Substitutions in a minibinder against a bacterial globin domain-containing protein

The binder covers a largely helical surface of a bacterial globin domain-containing protein, where nonpolar side chains lie among polar groups and several lysines and arginines. All structures and outcomes described here are computed rather than measured, and real binding may differ.

Target sequence: MNFMSKLYGFLTLGRTALLPMPSAESKVDGSISARQAWLVQSSWKHVRPIADQAATLFYDKLFELDPSIKPLFAHTEMKEQQKKLMQTMTVVVNGLNRLDKMVPAVQALGKRHIDYGVQADHYSTVGAALLWTLQQGLGEAFTPEVEEAWSVTYTVLAGTMQGAAAEVTV

Starting binder sequence: SNDAWKDEAAIAEFDGLEMAAKYGKPEEALKYLRKARKIYKEHGEDDLVELVDKLIEGVKEGKTRKELMFILV

Co-folded model of the target and the binder:
Amino acid sequence: MNFMSKLYGFLTLGRTALLPMPSAESKVDGSISARQAWLVQSSWKHVRPIADQAATLFYDKLFELDPSIKPLFAHTEMKEQQKKLMQTMTVVVNGLNRLDKMVPAVQALGKRHIDYGVQADHYSTVGAALLWTLQQGLGEAFTPEVEEAWSVTYTVLAGTMQGAAAEVTV
Amino acid sequence: SNDAWKDEAAIAEFDGLEMAAKYGKPEEALKYLRKARKIYKEHGEDDLVELVDKLIEGVKEGKTRKELMFILV
């Protein structure tokens, strides 16, 4: 299955609020393996030197894939948002070996996104834009194994945010 | 092992956010956030020091949970 097929899978999941694709080898939180965390951390080192370009690519692609997301940023200074994205991504990637410590913060981020009007299908579009951006920034280093590691990691984090959001709407 | 400081700094930052955002304990939050800041500064992570400084100032100003999470996203 190639990258475009995975993107279509994300885009066509529809109304499913989750689900992560669990890794049987995850040792940290039962979903992300130690090797997958290492692959994400190692590849992110190569993205950081081009963070400004990567953030621009990400938001351009995000708004291309779903223009309805753009109004969520109507009152946002986009250069500042791009910096926040890269800074926050770095902290999250750094903490992948202790996802148990990140769960409360990730849950709070998910609850906050309800206030913004973020919906479940927005998380699929964000994931597709992220993977596309990483492919552009990493080129041949974005191997199938690296892509899978990022996909699993994003699925776990997005699922945590969505689960917390669903609890608020009860 | 050489990356253990990354885990430690990220944990301290998240613990600080939890103290401020969930428990409303600004002095404990500042303790953790300053720990994360020190680690980032020692390792030349100037962009992460900038982020943590925004969080520290937000906690000092009494920002709400929503306002603090806005700094991250």

The 73-residue binder meets this surface mainly through helices 1, 3 and 4. Each variant is built on and compared with the template, meaning the best design up to that point, initially the starting binder.

1. The double substitution K6E and I11L is classified as neutral for predicted affinity. In helix 1, binder K6 lies against target N94 and near the like-charged target K45, whereas E6 forms a salt bridge with K45. Binder I11 touches target R98 and K101, but L11 keeps only K101. Elsewhere, binder S1 gains contacts with target W38 and K45, while the salt bridges from binder D47 to target R48 and from binder K54 to target E80 disappear. Gains and losses may cancel, and neither substitution is kept.

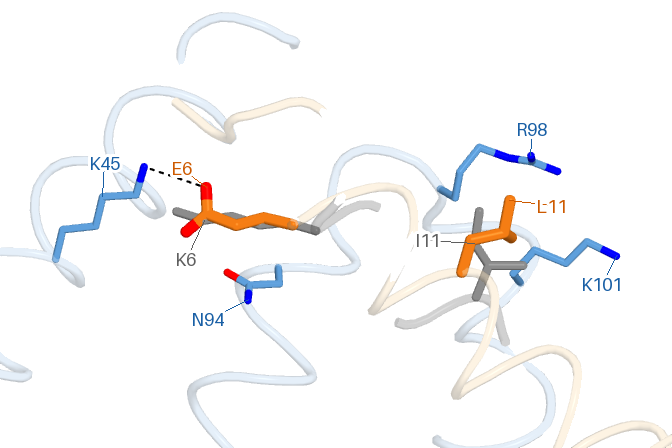
Binder substitutions K6E and I11L, with old side chains in gray, new ones in orange, and target K45, N94, R98 and K101 in blue. Only one of the repeated predictions is pictured each time, with dashes for its possible hydrogen bonds; some don't hold up in repeat predictions, and the text doesn't count them.

2. With E50L, the binder is predicted to grip the target less well. Binder E50, in helix 3, forms a salt bridge with target K83, which an uncharged leucine cannot reproduce. The variant has no reliably modelled pose, so the lost charge pair is only a likely explanation. E50 stays.

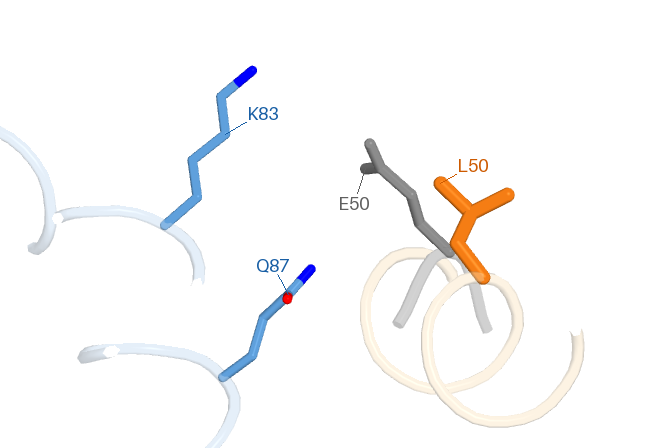
Binder substitution E50L, with target K83 and Q87.

3. In the F14Y variant, predicted recognition of the target is far poorer than in the template. Binder F14 projects from helix 1 into a nonpolar patch formed by target V91, M102 and A105. The placement of the variant is uncertain, but tyrosine adds a hydroxyl that would probably be costly to bury there without a hydrogen-bonding partner. F14 is retained.

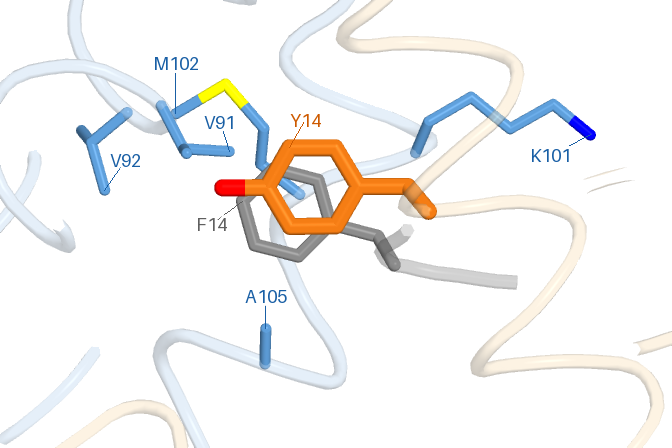
Binder substitution F14Y, with target V91, V92, K101, M102 and A105.

4. K66F is classified as reducing predicted affinity. In helix 4, binder K66 pairs with the carboxylate of target D115. Phenylalanine offers a bulky, neutral ring in place of that positive charge, which may account for the decline, although the new contacts cannot be assigned with confidence. The template keeps K66.

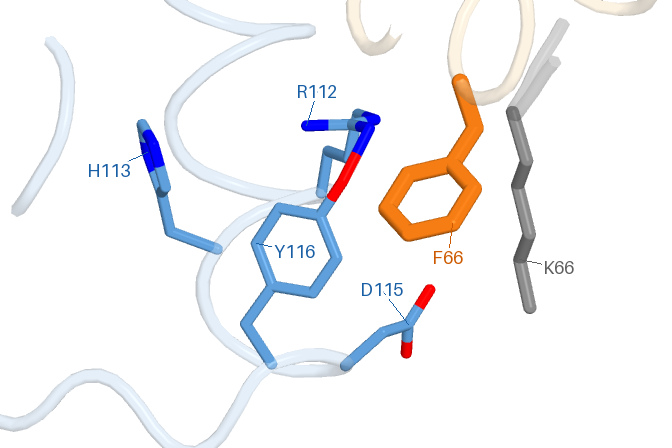
The K66F variant laid onto the template's pose, with target R112, H113, D115 and Y116.

5. With E18P, the binder is expected to hold the target far more weakly. Binder E18 only grazes target P104, so the loss of that contact hardly explains the result, and no dependable pose emerges for the variant. Proline lacks the backbone amide hydrogen used in helical hydrogen bonding and plausibly distorts helix 1, which also carries F14. The substitution is discarded.

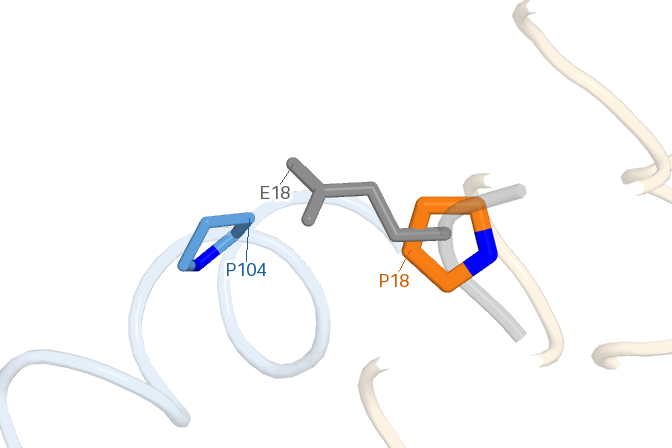
Binder substitution E18P, with target P104.

6. In the E18D variant, modelled recognition is about equal to that of the template. Binder D18 rests against target P104, which the glutamate only brushes, while binder R65 comes near the like-charged target K111. Tolerance of a shorter side chain is consistent with a backbone effect for proline at this position. The template is unchanged.

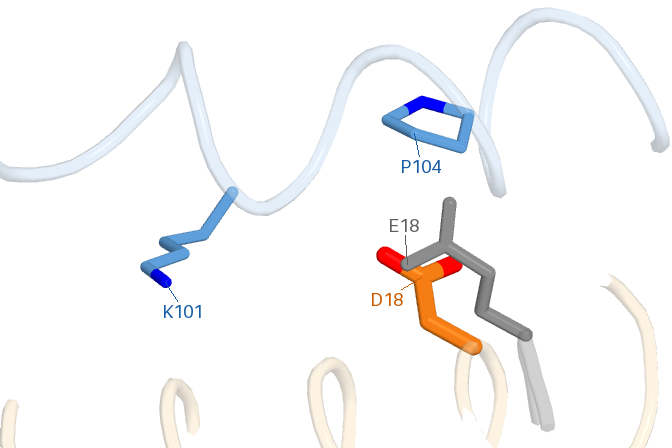
Binder substitution E18D, with target K101 and P104.

7. The combination of F14H and E45D is classified as strongly reducing predicted affinity. In the template, binder F14 sits against target V91, M102 and A105, and binder loop residue E45 forms a salt bridge with target R48. Histidine is smaller and more polar than phenylalanine, and aspartate has less reach than glutamate. The F14Y result makes position 14 a suspect, but the pose is uncertain and the two effects cannot be separated. Neither substitution is adopted.

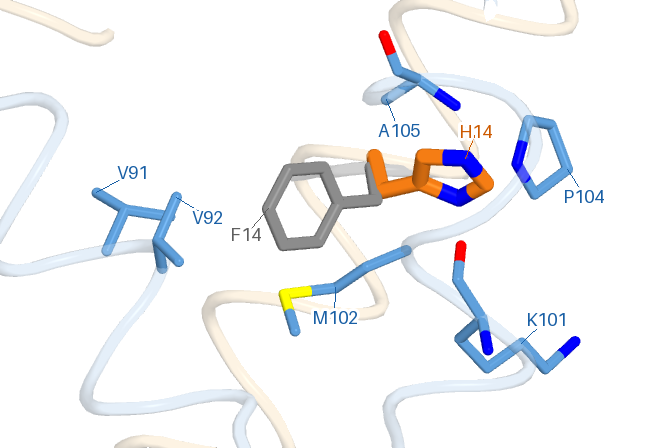
Binder substitution F14H in the variant laid onto the template's pose, with target V91, V92, K101, M102, P104 and A105.

8. With L48F and V73L, the computed grip on the target is far weaker. Binder L48, in helix 3, lies against target Q87 and T90, while the binder's terminal V73 touches target L109 and hydrogen bonds through its backbone to target Q81. Both replacements are larger and could crowd the interface, but without a trustworthy pose or the single variants, neither can be blamed alone. Both are set aside.

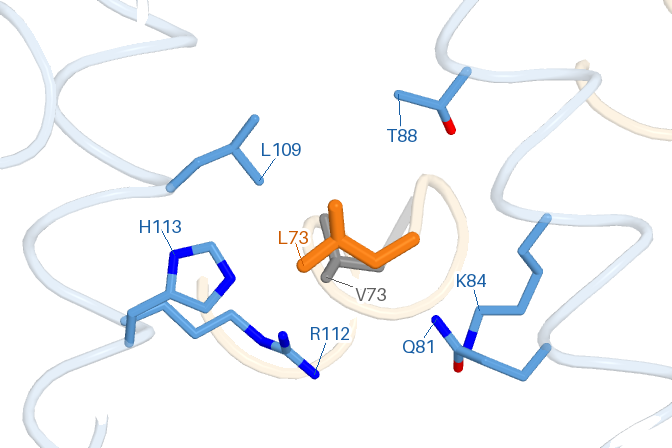
Binder substitution V73L in the variant laid onto the template's pose, with target Q81, K84, T88, L109, R112 and H113.

9. In the D15T variant, predicted recognition roughly matches that of the template. Binder D15, in helix 1, forms a salt bridge with target K101, whereas T15 has no persistent partner. The bridge from binder K54 to target E80 is also lost. New packing, of binder A10 against target M102 and binder V73 against target R112 and Y116, may compensate. D15 remains.

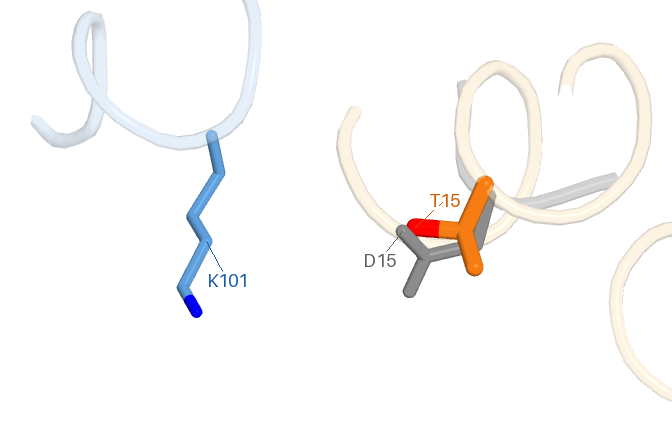
Binder substitution D15T, with target K101.

10. E50S is classified as lowering predicted affinity. Serine is polar, but it is short and uncharged and cannot replace the salt bridge from binder E50 to target K83. Although its own contacts are unresolved, the decline with both leucine and serine suggests that the negative charge matters here. E50 is again retained.

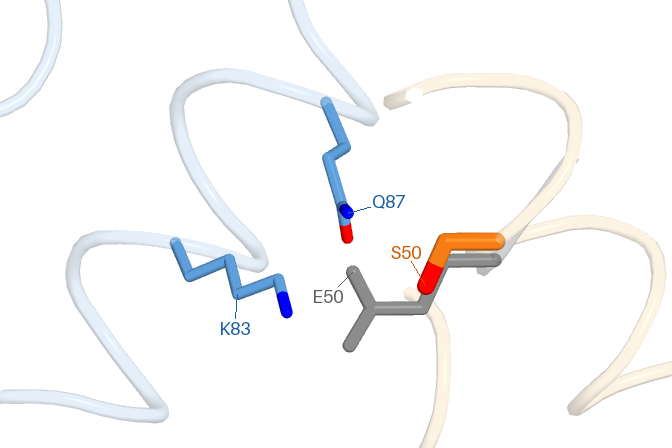
Binder substitution E50S, with target K83 and Q87.

11. With F70D, the binder is predicted to grip the target better. Binder F70, in helix 4, leans on target R112 and makes a backbone hydrogen bond to target K84. D70 preserves that bond and forms a salt bridge with R112, suggesting that a carboxylate suits this basic region better than an aromatic ring. Although binder V73 loses contact with target L109, the variant becomes the template.

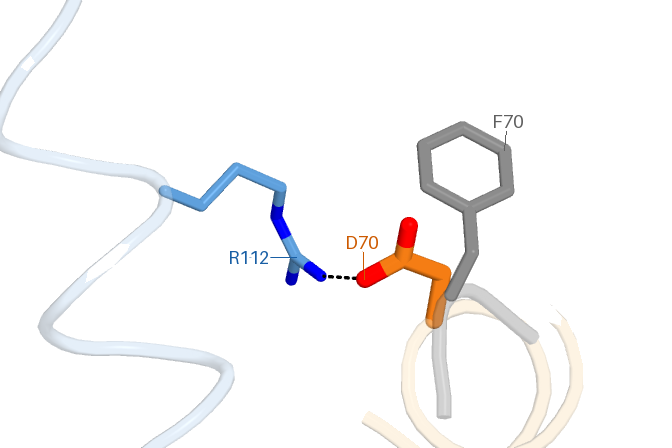
Binder substitution F70D, with the old binder laid onto the new pose beside target R112.

12. In the L48E variant, expected recognition falls far below that of the new template. There, binder L48 lies against target T90. The variant cannot be placed with confidence, but glutamate would bring a charge into a packing site, where shedding its surrounding water is probably costly. L48 is kept.

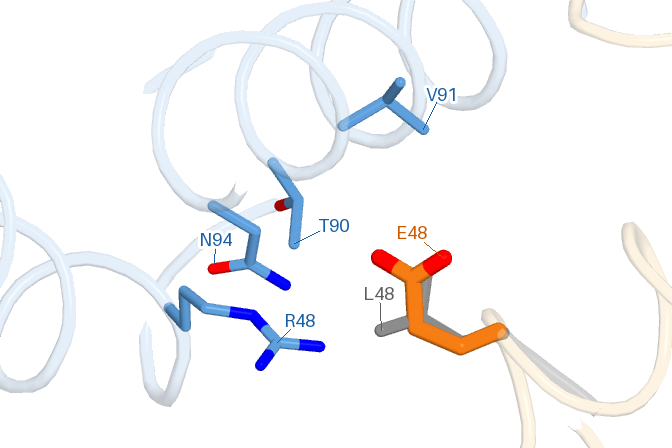
The L48E variant laid onto the template's pose, with target R48, T90, V91 and N94.

13. L48V is classified as neutral for predicted affinity. Binder V48 keeps the leucine's contact with target T90 and adds target V91, while binder A10 loses its contact with target N94. Taken with L48E, this suggests that nonpolar character matters more here than the exact shape of leucine. The template does not change.

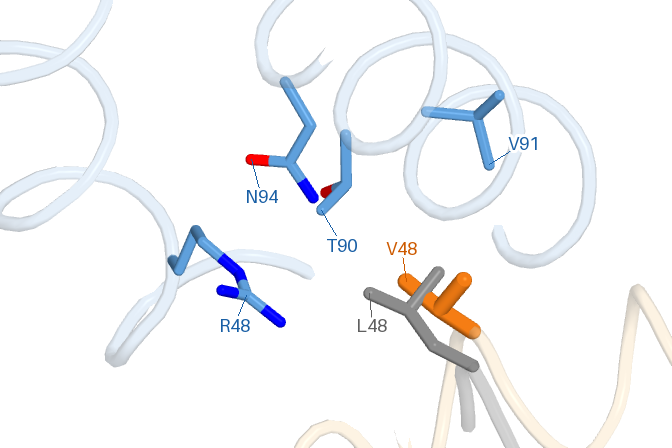
Binder substitution L48V, with target R48, T90, V91 and N94.

14. With I11V and R65P, the modelled grip on the target improves. Binder I11 touches only target R98 in this template, whereas V11 meets both R98 and K101, and binder D15 gains packing against the same lysine. At binder position 65, in helix 4, neither arginine nor proline makes a lasting target contact. Proline might still help by stiffening the backbone or removing a positive charge near a basic surface, so the credit cannot be assigned. Both substitutions join F70D in the template.

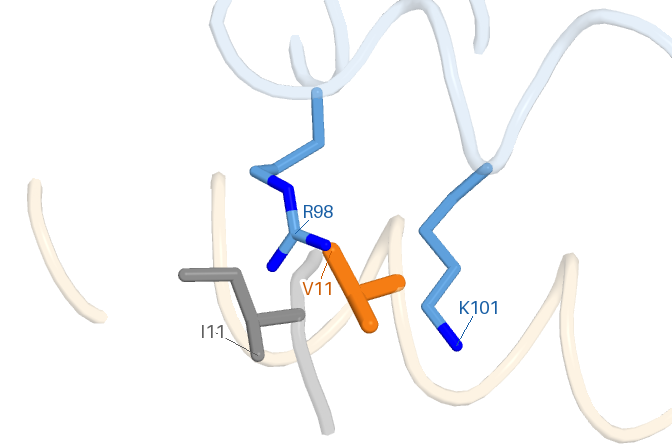
Binder substitution I11V, with target R98 and K101.

15. In the D7V variant, predicted recognition is improved over the template. Binder D7, in helix 1, makes only glancing contact with target N94, N97 and R98, whereas V7 settles against the loop residue N97. A compact nonpolar side chain seems to serve better here than a carboxylate with no firm partner. D7V is carried forward.

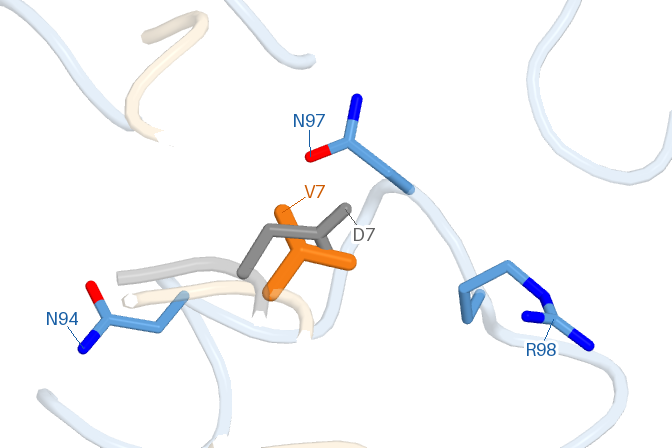
Binder substitution D7V, with target N94, N97 and R98.

The best design overall combines D7V, I11V, R65P and F70D. It ranks far above the starting binder in predicted binding, and its interface is modelled with confidence.

Final binder sequence: SNDAWKVEAAVAEFDGLEMAAKYGKPEEALKYLRKARKIYKEHGEDDLVELVDKLIEGVKEGKTPKELMDILV

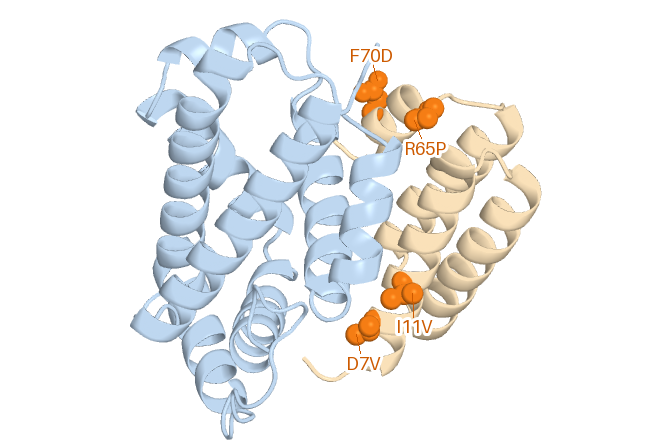
The final complex, with the target in pale blue, the binder in pale orange, and side chains that differ from the start as orange spheres.

The predictions favor a binder with a nonpolar center and acidic side chains around it. In helix 1, phenylalanine at position 14 covers target V91, G95, K101, M102 and A105. Valine at position 7 meets target N97, and valine at position 11, tested only together with R65P, meets target R98 and K101. Binder position 48 suits leucine or valine against target T90. In the final model, binder L17, A21, P65 and M69 also gather around target L109.

Around this center, the predictions favor glutamate at binder position 50, opposite target K83, and aspartate at position 70, although its salt bridge with target R112 does not persist in the final model. Binder E45 and D47 pair with target R48, while the charge at position 15 appears dispensable. Lysine is preferred to phenylalanine at binder position 66, even though its bridge to target D115 is also absent from the final model. The predictions disfavor a more polar ring at position 14, proline at position 18, a negative charge at position 48, loss of the acid at position 50, and enlarging positions 48 and 73 together.